# Shaping a helical minibinder against lumazine synthase

How does a binder grip a surface where small nonpolar patches lie among charged side chains and glycine-rich loop backbone? Covering nonpolar atoms is usually favorable, but every polar group taken from water needs a new partner. That was the problem posed by this site on bacterial 6,7-dimethyl-8-ribityllumazine synthase, an enzyme of riboflavin biosynthesis.

Target sequence: MKEIKAVVTESNNTFPIALVVSTFNRSITNALKEGALSRLAELGFNANDITLVEVPGAVEIPFVVQLLAKKGLVHSIIALGAVIRGETSHYDYVCEQVSQGCQRVMLDFNIPVIFGVLTTEDEEQAWDRLGGKHGHKGRDMADCAVMMHSIQQQLR

Starting minibinder, 89 residues: HRKTAEESVREAFSELSEEEKAELFEANARLRRAESENERFRRRAELFGAGMELKRRLQEILGASTSKERARATRASPIVFEEEVERRR

Predicted structure:
């Protein structure tokens, strides 16, 4: 049995990476961003490896993700955002647009697009994913980006 | 009869051990001394890591607080931290 394992180790596993971060629900999305950046630094990434793009809302994320994928200058993209149910009647539409849009780019351009958009019933659930008892979503997304890059390199 | 954002942050900070406080102060000092963009990036990441316990305790104190209340606490955290840095000089 040949086993392909994701490698998440410091040094020799860094690569050009982008973060696309929505600013709607800024306190939550900034916490996502800071956790992802913190973990990337721990994994050996330098500031010049990272492209950071801020967009107004989660629905704008797939457009910028596609622009970045099309340029071919980054090897992975982390999408970070927050969509909270109950503040808009459009919750289901926003979640679908963002998730399907990011998935389309990943499959069309053969680039890992890490979906780090929180889609929760309320703000308490979002904060539970940001350093509480359920860990930190932003840190997990950084790990996922490194894992998927490792897998892709092994399957090239 | 409710705690202010600053009171909640001070309570969370006071619950840290002296070792946890020392790690937080040392990480902040290293960030302040950083001289390049990459060094600042790395030192900011270290400060984030050293601050994780403070964030966890603050979340416990705030409980089921609203996003507005959490945002107030987030804005108050650097103010309270700066006060503690000055007190430790």
């Amino acid at each position: 049995m040949k086993e392909i394992k994701a490698v998440v180790t410091e040094s020799n596993n860094t690569f050009p990476i982008a973060l696309v971060v929505s600013t709607f629900n800024r306190s939550i999305t900034n916490a996502l961003k800071e956790g992802a950046l913190s973990r990337l630094a721990e994994l050996g990434f330098n500031a010049n490896d990272i492209t950071l793009v801020e967009v107004p809302g989660a629905v704008e994320i797939p457009f910028v993700v596609q622009l970045l994928a099309k340029k071919g200058l980054v090897h992975s993209i982390i999408a970070l955002g927050a969509v909270i149910r109950g503040e808009t009647s459009h919750y289901d539409y926003v979640c679908e647009q963002v998730s399907q849009g990011c998935q389309r780019v990943m499959l069309d351009f053969n680039i890992p697009v890490i979906f780090g958009v929180l889609t929760t019933e309320d703000e308490e659930q979002a904060w539970d994913r940001l350093g509480g008892k359920h860990g930190h979503k932003g840190r997990d997304m950084a790990d996922c980006a490194v894992m998927m890059h490792s897998i892709q390199q092994q399957l090239r | 009869h409710r705690k202010t954002a600053e009171e909640s942050v001070r309570e969370a900070f006071s619950e840290l051990s002296e070792e946890e406080k020392a790690e937080l102060f040392e990480a902040n000092a290293r960030l302040r001394r950083a001289e390049s963009e990459n060094e600042r990036f790395r030192r900011r990441a270290e400060l984030f890591g050293a601050g994780m316990e403070l964030k966890r305790r603050l979340q416990e104190i705030l409980g089921a607080s609203t996003s507005k209340e959490r945002a107030r606490a987030t804005r108050a955290s650097p103010i309270v931290f700066e006060e503690e840095v000055e007190r430790r000089r």

All structures and binding effects here were computed, and only experiments could confirm them. Each mutant was made from the running best, initially the starting design, and compared with it.

## Helix 3 and its neighbor, helix 4

The predicted change in binding for Q59S was essentially none. The binder's Gln59, on helix 3, had hydrogen-bonded to the backbone of target Trp127, whereas the shorter serine only grazed target Gly132. Binder Ser67 picked up a hydrogen bond to that tryptophan, which may have compensated. The mutation was not kept.

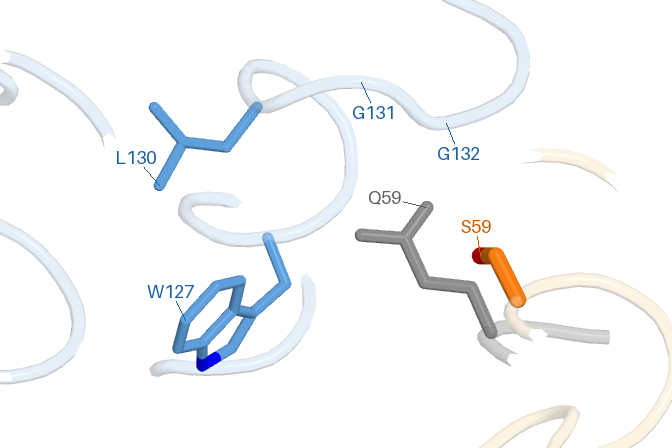
Q59S near target Trp127 and Gly132, with the old side chain in gray, the new one in orange and target residues in blue. Each close-up shows one of several predicted models, with close polar atoms joined by dashes; only those that persist from model to model count as bonds in the text.

The model suggested that A45E with R70Q left affinity far lower than before. On binder helix 3, Ala45 had rested against target Ser38 and hydrogen-bonded to it through its own backbone, while Arg70 on helix 4 had lain against target Trp127. The double mutant could not be placed reliably on the target. Glutamate may have crowded a close approach, but either mutation could have been responsible.

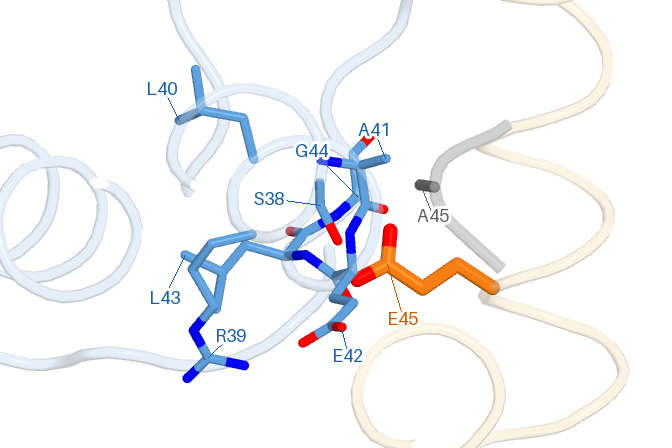
A45E laid onto the earlier design's pose, near target Ser38, Ala41 and Glu42.

F41I probably impaired binding severely, according to the prediction. The binder's Phe41, on helix 3, had nestled among target Leu37, Ala41, Asn46, Ala47 and Ile50, and with isoleucine no trustworthy complex emerged. Isoleucine is also hydrophobic, but it branches near the backbone and presumably could not cover the patch as a flat ring did.

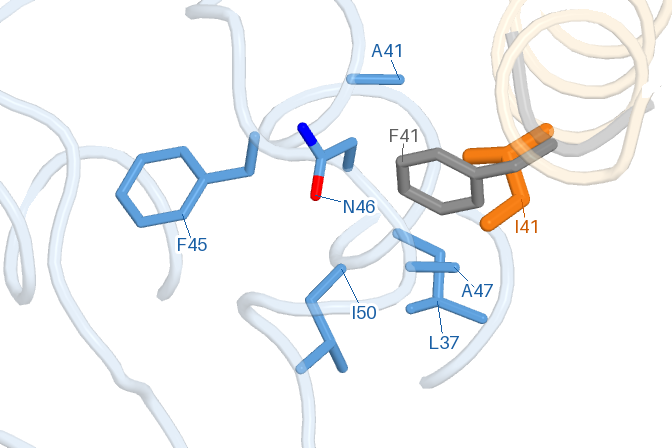
F41I among target Leu37, Ala41, Ala47 and Ile50.

The computed outcome for F41L, against the running best, was a large loss. Again the binder had no dependable placement. Leucine branches farther from the backbone, so isoleucine's branch point could not be the whole story. Together, these mutants suggested that the patch needed phenylalanine's size or aromatic shape.

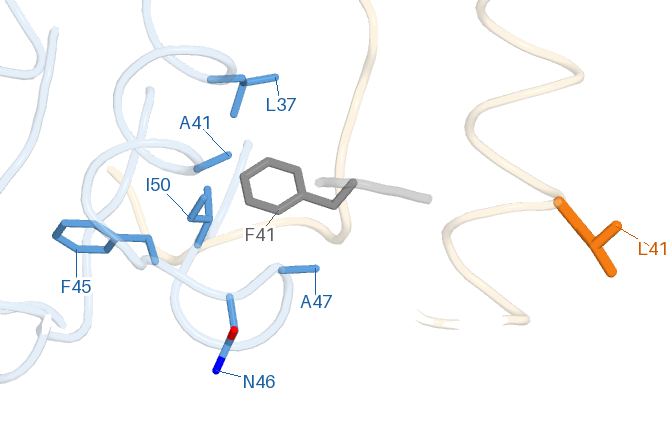
F41L laid onto the earlier design's pose, among target Leu37, Ala41, Ala47 and Ile50.

The verdict on A45R was reduced predicted binding. Arginine gave up alanine's contacts with target Ser38 and leaned on target Ala41 and Glu42. The binder shifted and gained contacts elsewhere, but its Asn38 lost a hydrogen bond to target Asn46, and its Arg42 lost those to the backbone of target Ala41 and Gly44. A long side chain seemed to fit here only at its neighbors' expense.

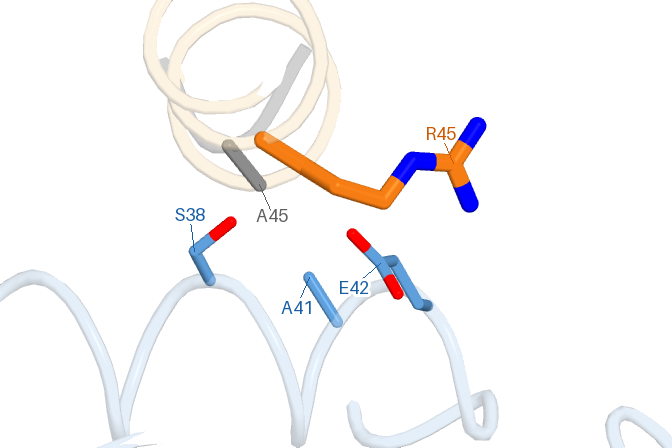
A45R beside target Ser38, Ala41 and Glu42.

Relative to the running best, Q59A was likely detrimental to modelled binding. Alanine made no lasting contact in place of the hydrogen bond to target Trp127. Binder Ser67 also lost its backbone hydrogen bond to target Glu123, although binder Arg70 gained a salt bridge with target Asp128. Since serine had been tolerated, polarity may have mattered more than length here.

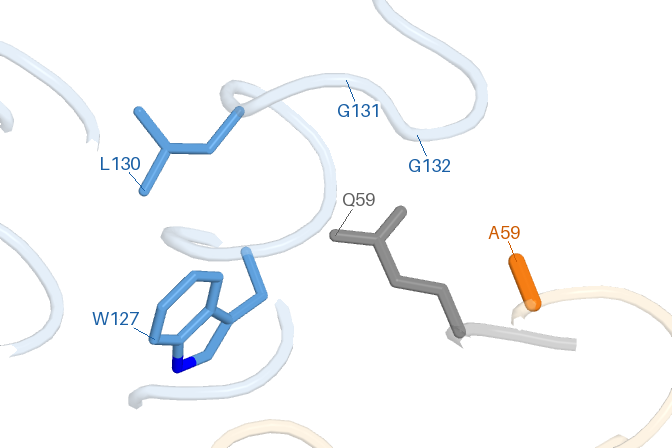
Q59A near target Trp127, Leu130, Gly131 and Gly132.

## Helix 2 and the middle of helix 3

The predicted change in binding for R33E was a large increase. Neither arginine nor glutamate at this position on binder helix 2 held any contact with the target, yet the binder settled differently. Its Ser67 left target Glu123 to hydrogen-bond with target Asp128, its Met52 met target His136, and its Lys68 met target Glu124. Reversing a charge may have altered long-range electrostatics or the arrangement of the binder's helices, but direct contacts did not explain the gain. This mutant became the running best.

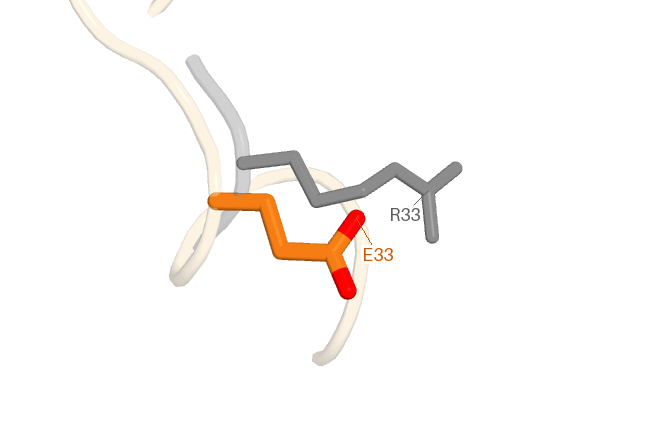
R33E on the binder, with no target residue close enough to be drawn.

The model suggested that M52E with E53R, both on helix 3, left affinity higher than before. Binder Met52 had pressed against target Gly131 and His136, while glutamate only brushed these and target Leu130 and Gly132. Binder position 53 made no stable contact in either form. Elsewhere, binder Lys55 gained a hydrogen bond to the backbone of target Leu130, and binder Thr74 settled against target Trp127 and Leu130, although binder Arg75 lost its salt bridge to target Glu123. Neither mutation could be credited alone, and both were carried forward.

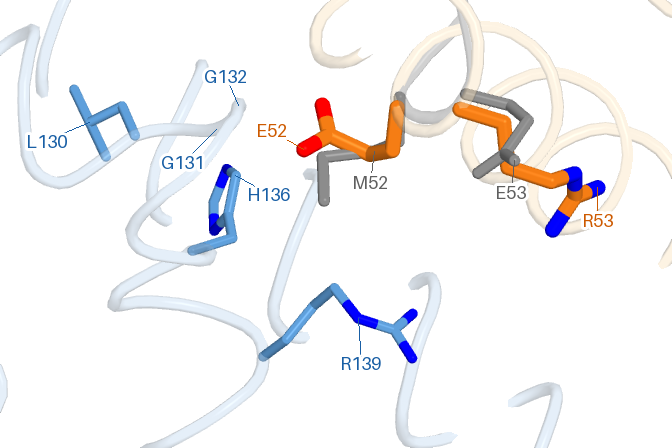
M52E and E53R, with target Leu130, Gly131, Gly132 and His136.

## The target-facing sides of helices 3 and 4

In the prediction, F41V with F48R probably impaired binding greatly. The mutations removed both the binder's Phe41 ring and its Phe48 ring, which had spread over target Glu34, Gly35, Ser38, His136 and Arg139. No reliable bound arrangement was found. Given the earlier replacements of Phe41, valine alone could have accounted for this, so the importance of Phe48 remained unresolved.

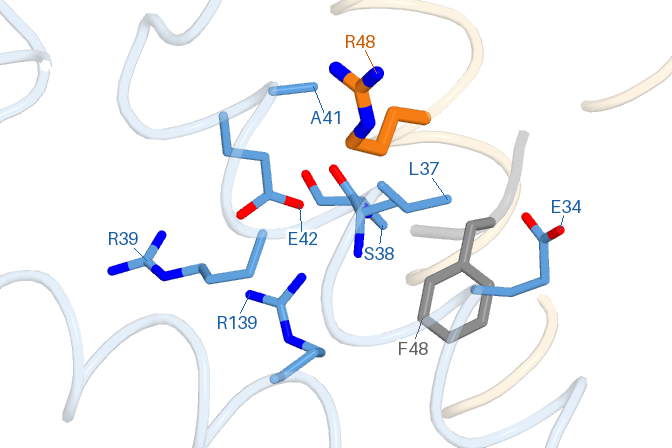
F48R laid onto the earlier design's pose, near target Glu34, Ser38 and Arg139.

Compared with the running best, the computed outcome for A71L was a heavy loss. On binder helix 4, leucine touched the same target residues as alanine had: Glu124, Trp127 and Asp128. However, binder Phe48 left target Arg139, and binder Lys55 and Gln59 lost hydrogen bonds to the backbone of target Leu130 and Lys133, respectively. The extra bulk may have acted as a wedge, keeping local contacts while loosening distant ones.

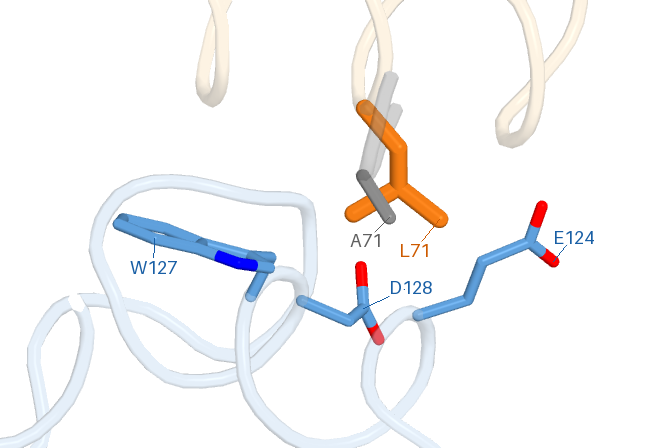
A71L against target Glu124, Trp127 and Asp128.

The verdict on A45S was roughly unchanged predicted binding. Serine stayed against target Ser38 and hydrogen-bonded to its side chain and backbone, while binder Thr74 lost touch with target Leu130. Unlike arginine, serine was apparently small enough to fit. A new hydrogen bond often gains little because it replaces one with water. Alanine was retained.

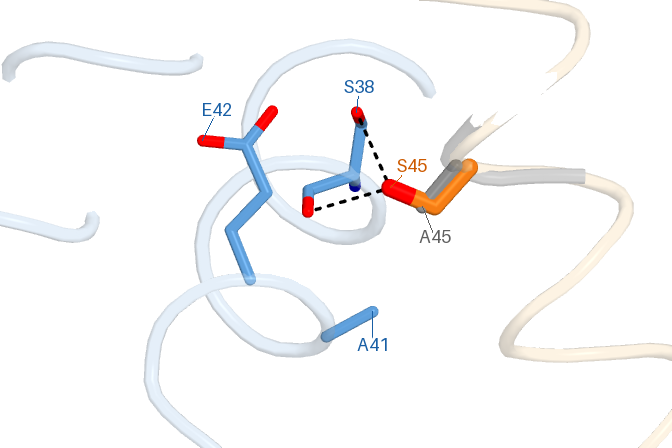
A45S beside target Ser38, Ala41 and Glu42.

## The charged positions along helix 3

E37A was likely neutral for modelled binding, relative to the running best. The binder's Glu37 had touched target Ala47, which alanine no longer did, and binder Asn38 lost its hydrogen bond and packing with target Asn46. These contacts appeared dispensable, and the running best stayed as it was.

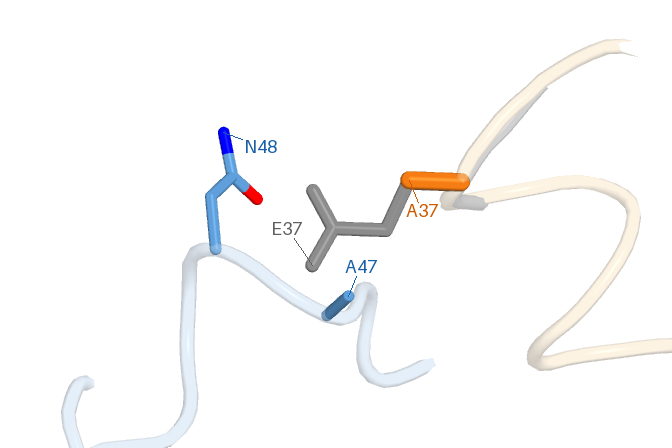
E37A near target Ala47 and Asn48.

The predicted change in binding for R44A was a large decrease. Binder Arg44 had only skimmed target Glu34, and alanine made no lasting contact. The binder shifted, its Lys55 and Thr74 losing contact with target Leu130 and its Arg70 with target Lys133. So faint an original contact did not explain the size of the loss, though attraction to the acidic glutamate might have helped orient the binder.

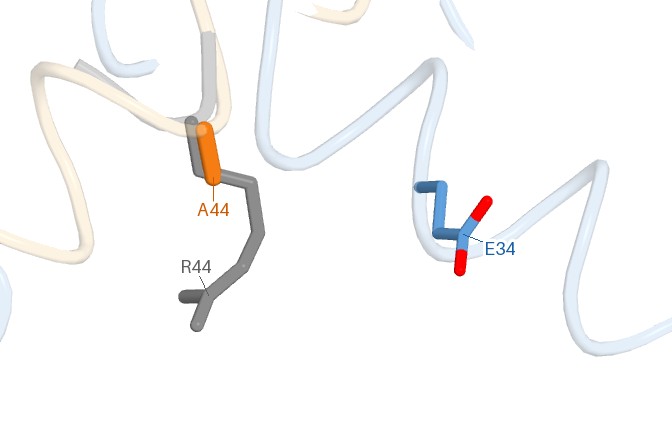
R44A opposite target Glu34.

The model suggested that E52S left affinity far lower than before. Binder Glu52 had lightly touched target Leu130, Gly131, Gly132 and His136, and serine held none of them. Binder Ala45 and Gln59 lost hydrogen bonds to target Ser38 and Lys133, respectively, and binder Phe48 left target Arg139. Reaching the target's loop may have steadied much of helix 3.

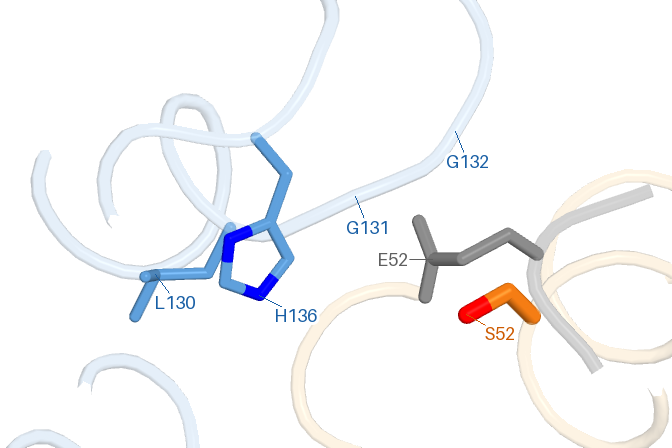
E52S near target Leu130, Gly131, Gly132 and His136.

E52T probably impaired binding too, by a wide computed margin. Threonine likewise lost contact with the loop, binder Lys55 and Gln59 lost their hydrogen bonds to its backbone, and binder Phe48 again left target Arg139. Both methionine and glutamate had served here in a running best, so length seemed a better explanation than charge alone.

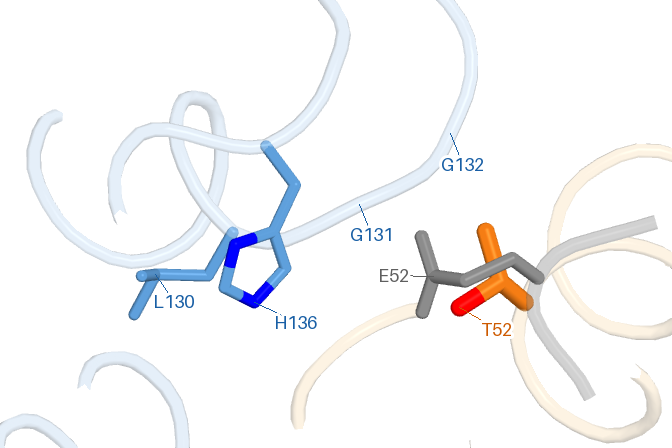
E52T near target Leu130, Gly131, Gly132 and His136.

## Helix 4 and the interface rim

The computed outcome for P78Y, set against the running best, was a gain. Pro78 on binder helix 4 had made no persistent target contact. Tyrosine lay against target Ala31 and Trp127 and hydrogen-bonded to target His136 and the backbone of target Leu130. A ring tipped with a hydroxyl plausibly suited this mixed surface, and removing proline may also have helped the helix.

Nearby contacts rearranged. Among the changes, binder Glu52 gained a hydrogen bond to the backbone of target Gly132, while binder Lys55 lost its bond to target Leu130. The mutation was carried forward.

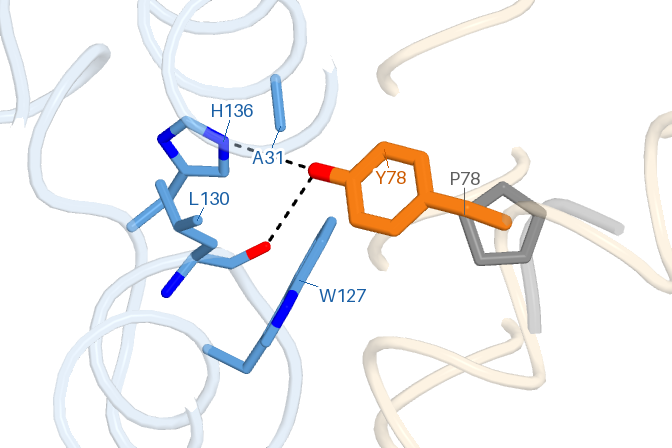
P78Y among target Ala31, Trp127, Leu130 and His136.

The verdict on R42M was about the same predicted binding. On binder helix 3, Arg42 had hydrogen-bonded to target Asn46 and the backbone of target Ala41, Gly44 and Phe45. Methionine simply rested on target Ala41, and binder Asn38 lost its hydrogen bond to target Asn46. Perhaps nonpolar packing made up for a polar network that had to compete with water. The mutation was not kept.

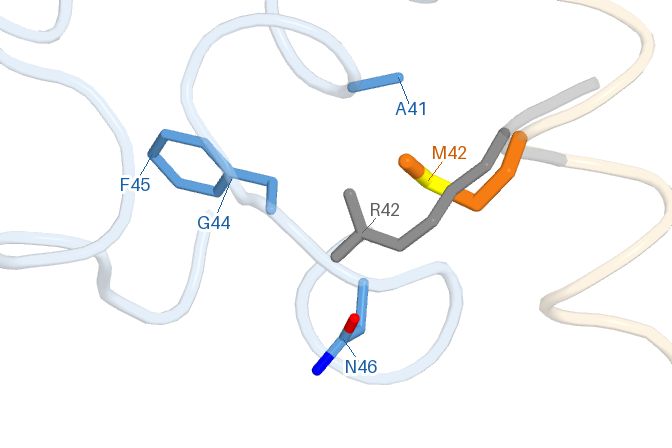
R42M beside target Ala41, Gly44, Phe45 and Asn46.

Relative to the running best, R56Y was likely neutral for modelled binding. Arg56 on binder helix 3 had lain against target Gly132, whereas tyrosine lay against target Lys133. Binder Thr74 gained contact with target Leu130, but binder Arg44 lost a salt bridge it had by then formed with target Glu34, and binder Glu52 lost its hydrogen bond to target Gly132. The exchanges appeared to cancel, and arginine stayed.

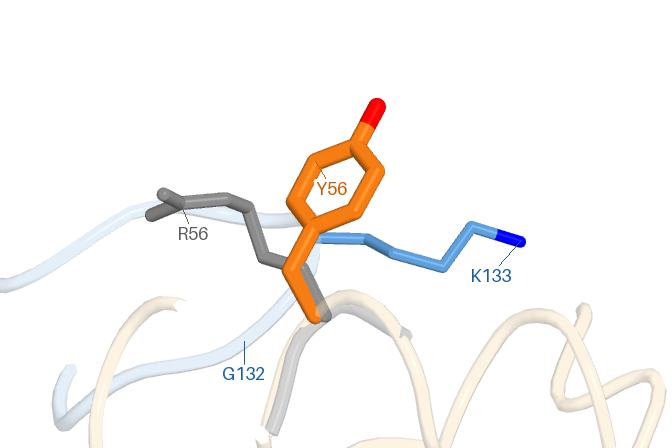
R56Y near target Gly132 and Lys133.

## The whole interface

The best design overall carried R33E, M52E, E53R and P78Y. It was predicted to bind far better than the starting design, with a confidently modelled interface.

Final sequence: HRKTAEESVREAFSELSEEEKAELFEANARLREAESENERFRRRAELFGAGERLKRRLQEILGASTSKERARATRASYIVFEEEVERRR

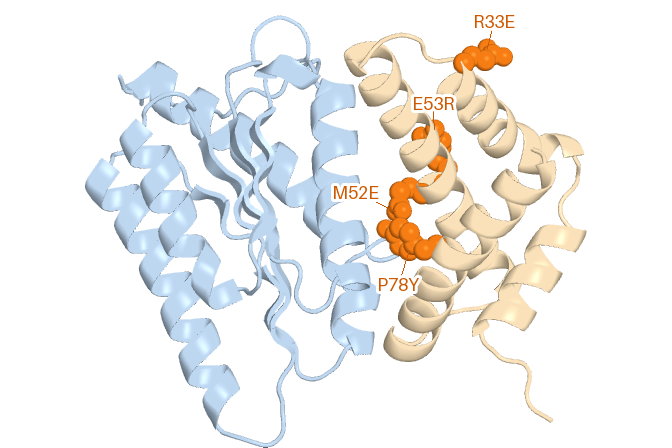
The whole final complex, with the target in pale blue, the binder in pale orange and the side chains that differ from the start as orange spheres.

Against the target's patch around Leu37 and Ile50, the predictions favored phenylalanine at binder position 41 over every aliphatic replacement tried. They also favored tyrosine at binder position 78, combining packing on target Trp127 with hydrogen bonds to the adjoining loop. Binder Phe48 made broad contact as well, though it was never mutated alone.

Around these rings, the predictions favored a binder with arginine at 44, a long side chain at 52 (best as glutamate paired with Arg53), a polar residue at 59 and, away from direct contact, glutamate at 33. Close approaches called for small residues: alanine or serine at 45, and alanine at 71. Binder positions 37, 42 and 56 each tolerated the replacement tried. The changes to avoid were removing the ring at 41, adding bulk at 45 or 71, trimming 44 or 59 to alanine, and shortening 52, however light its contacts looked.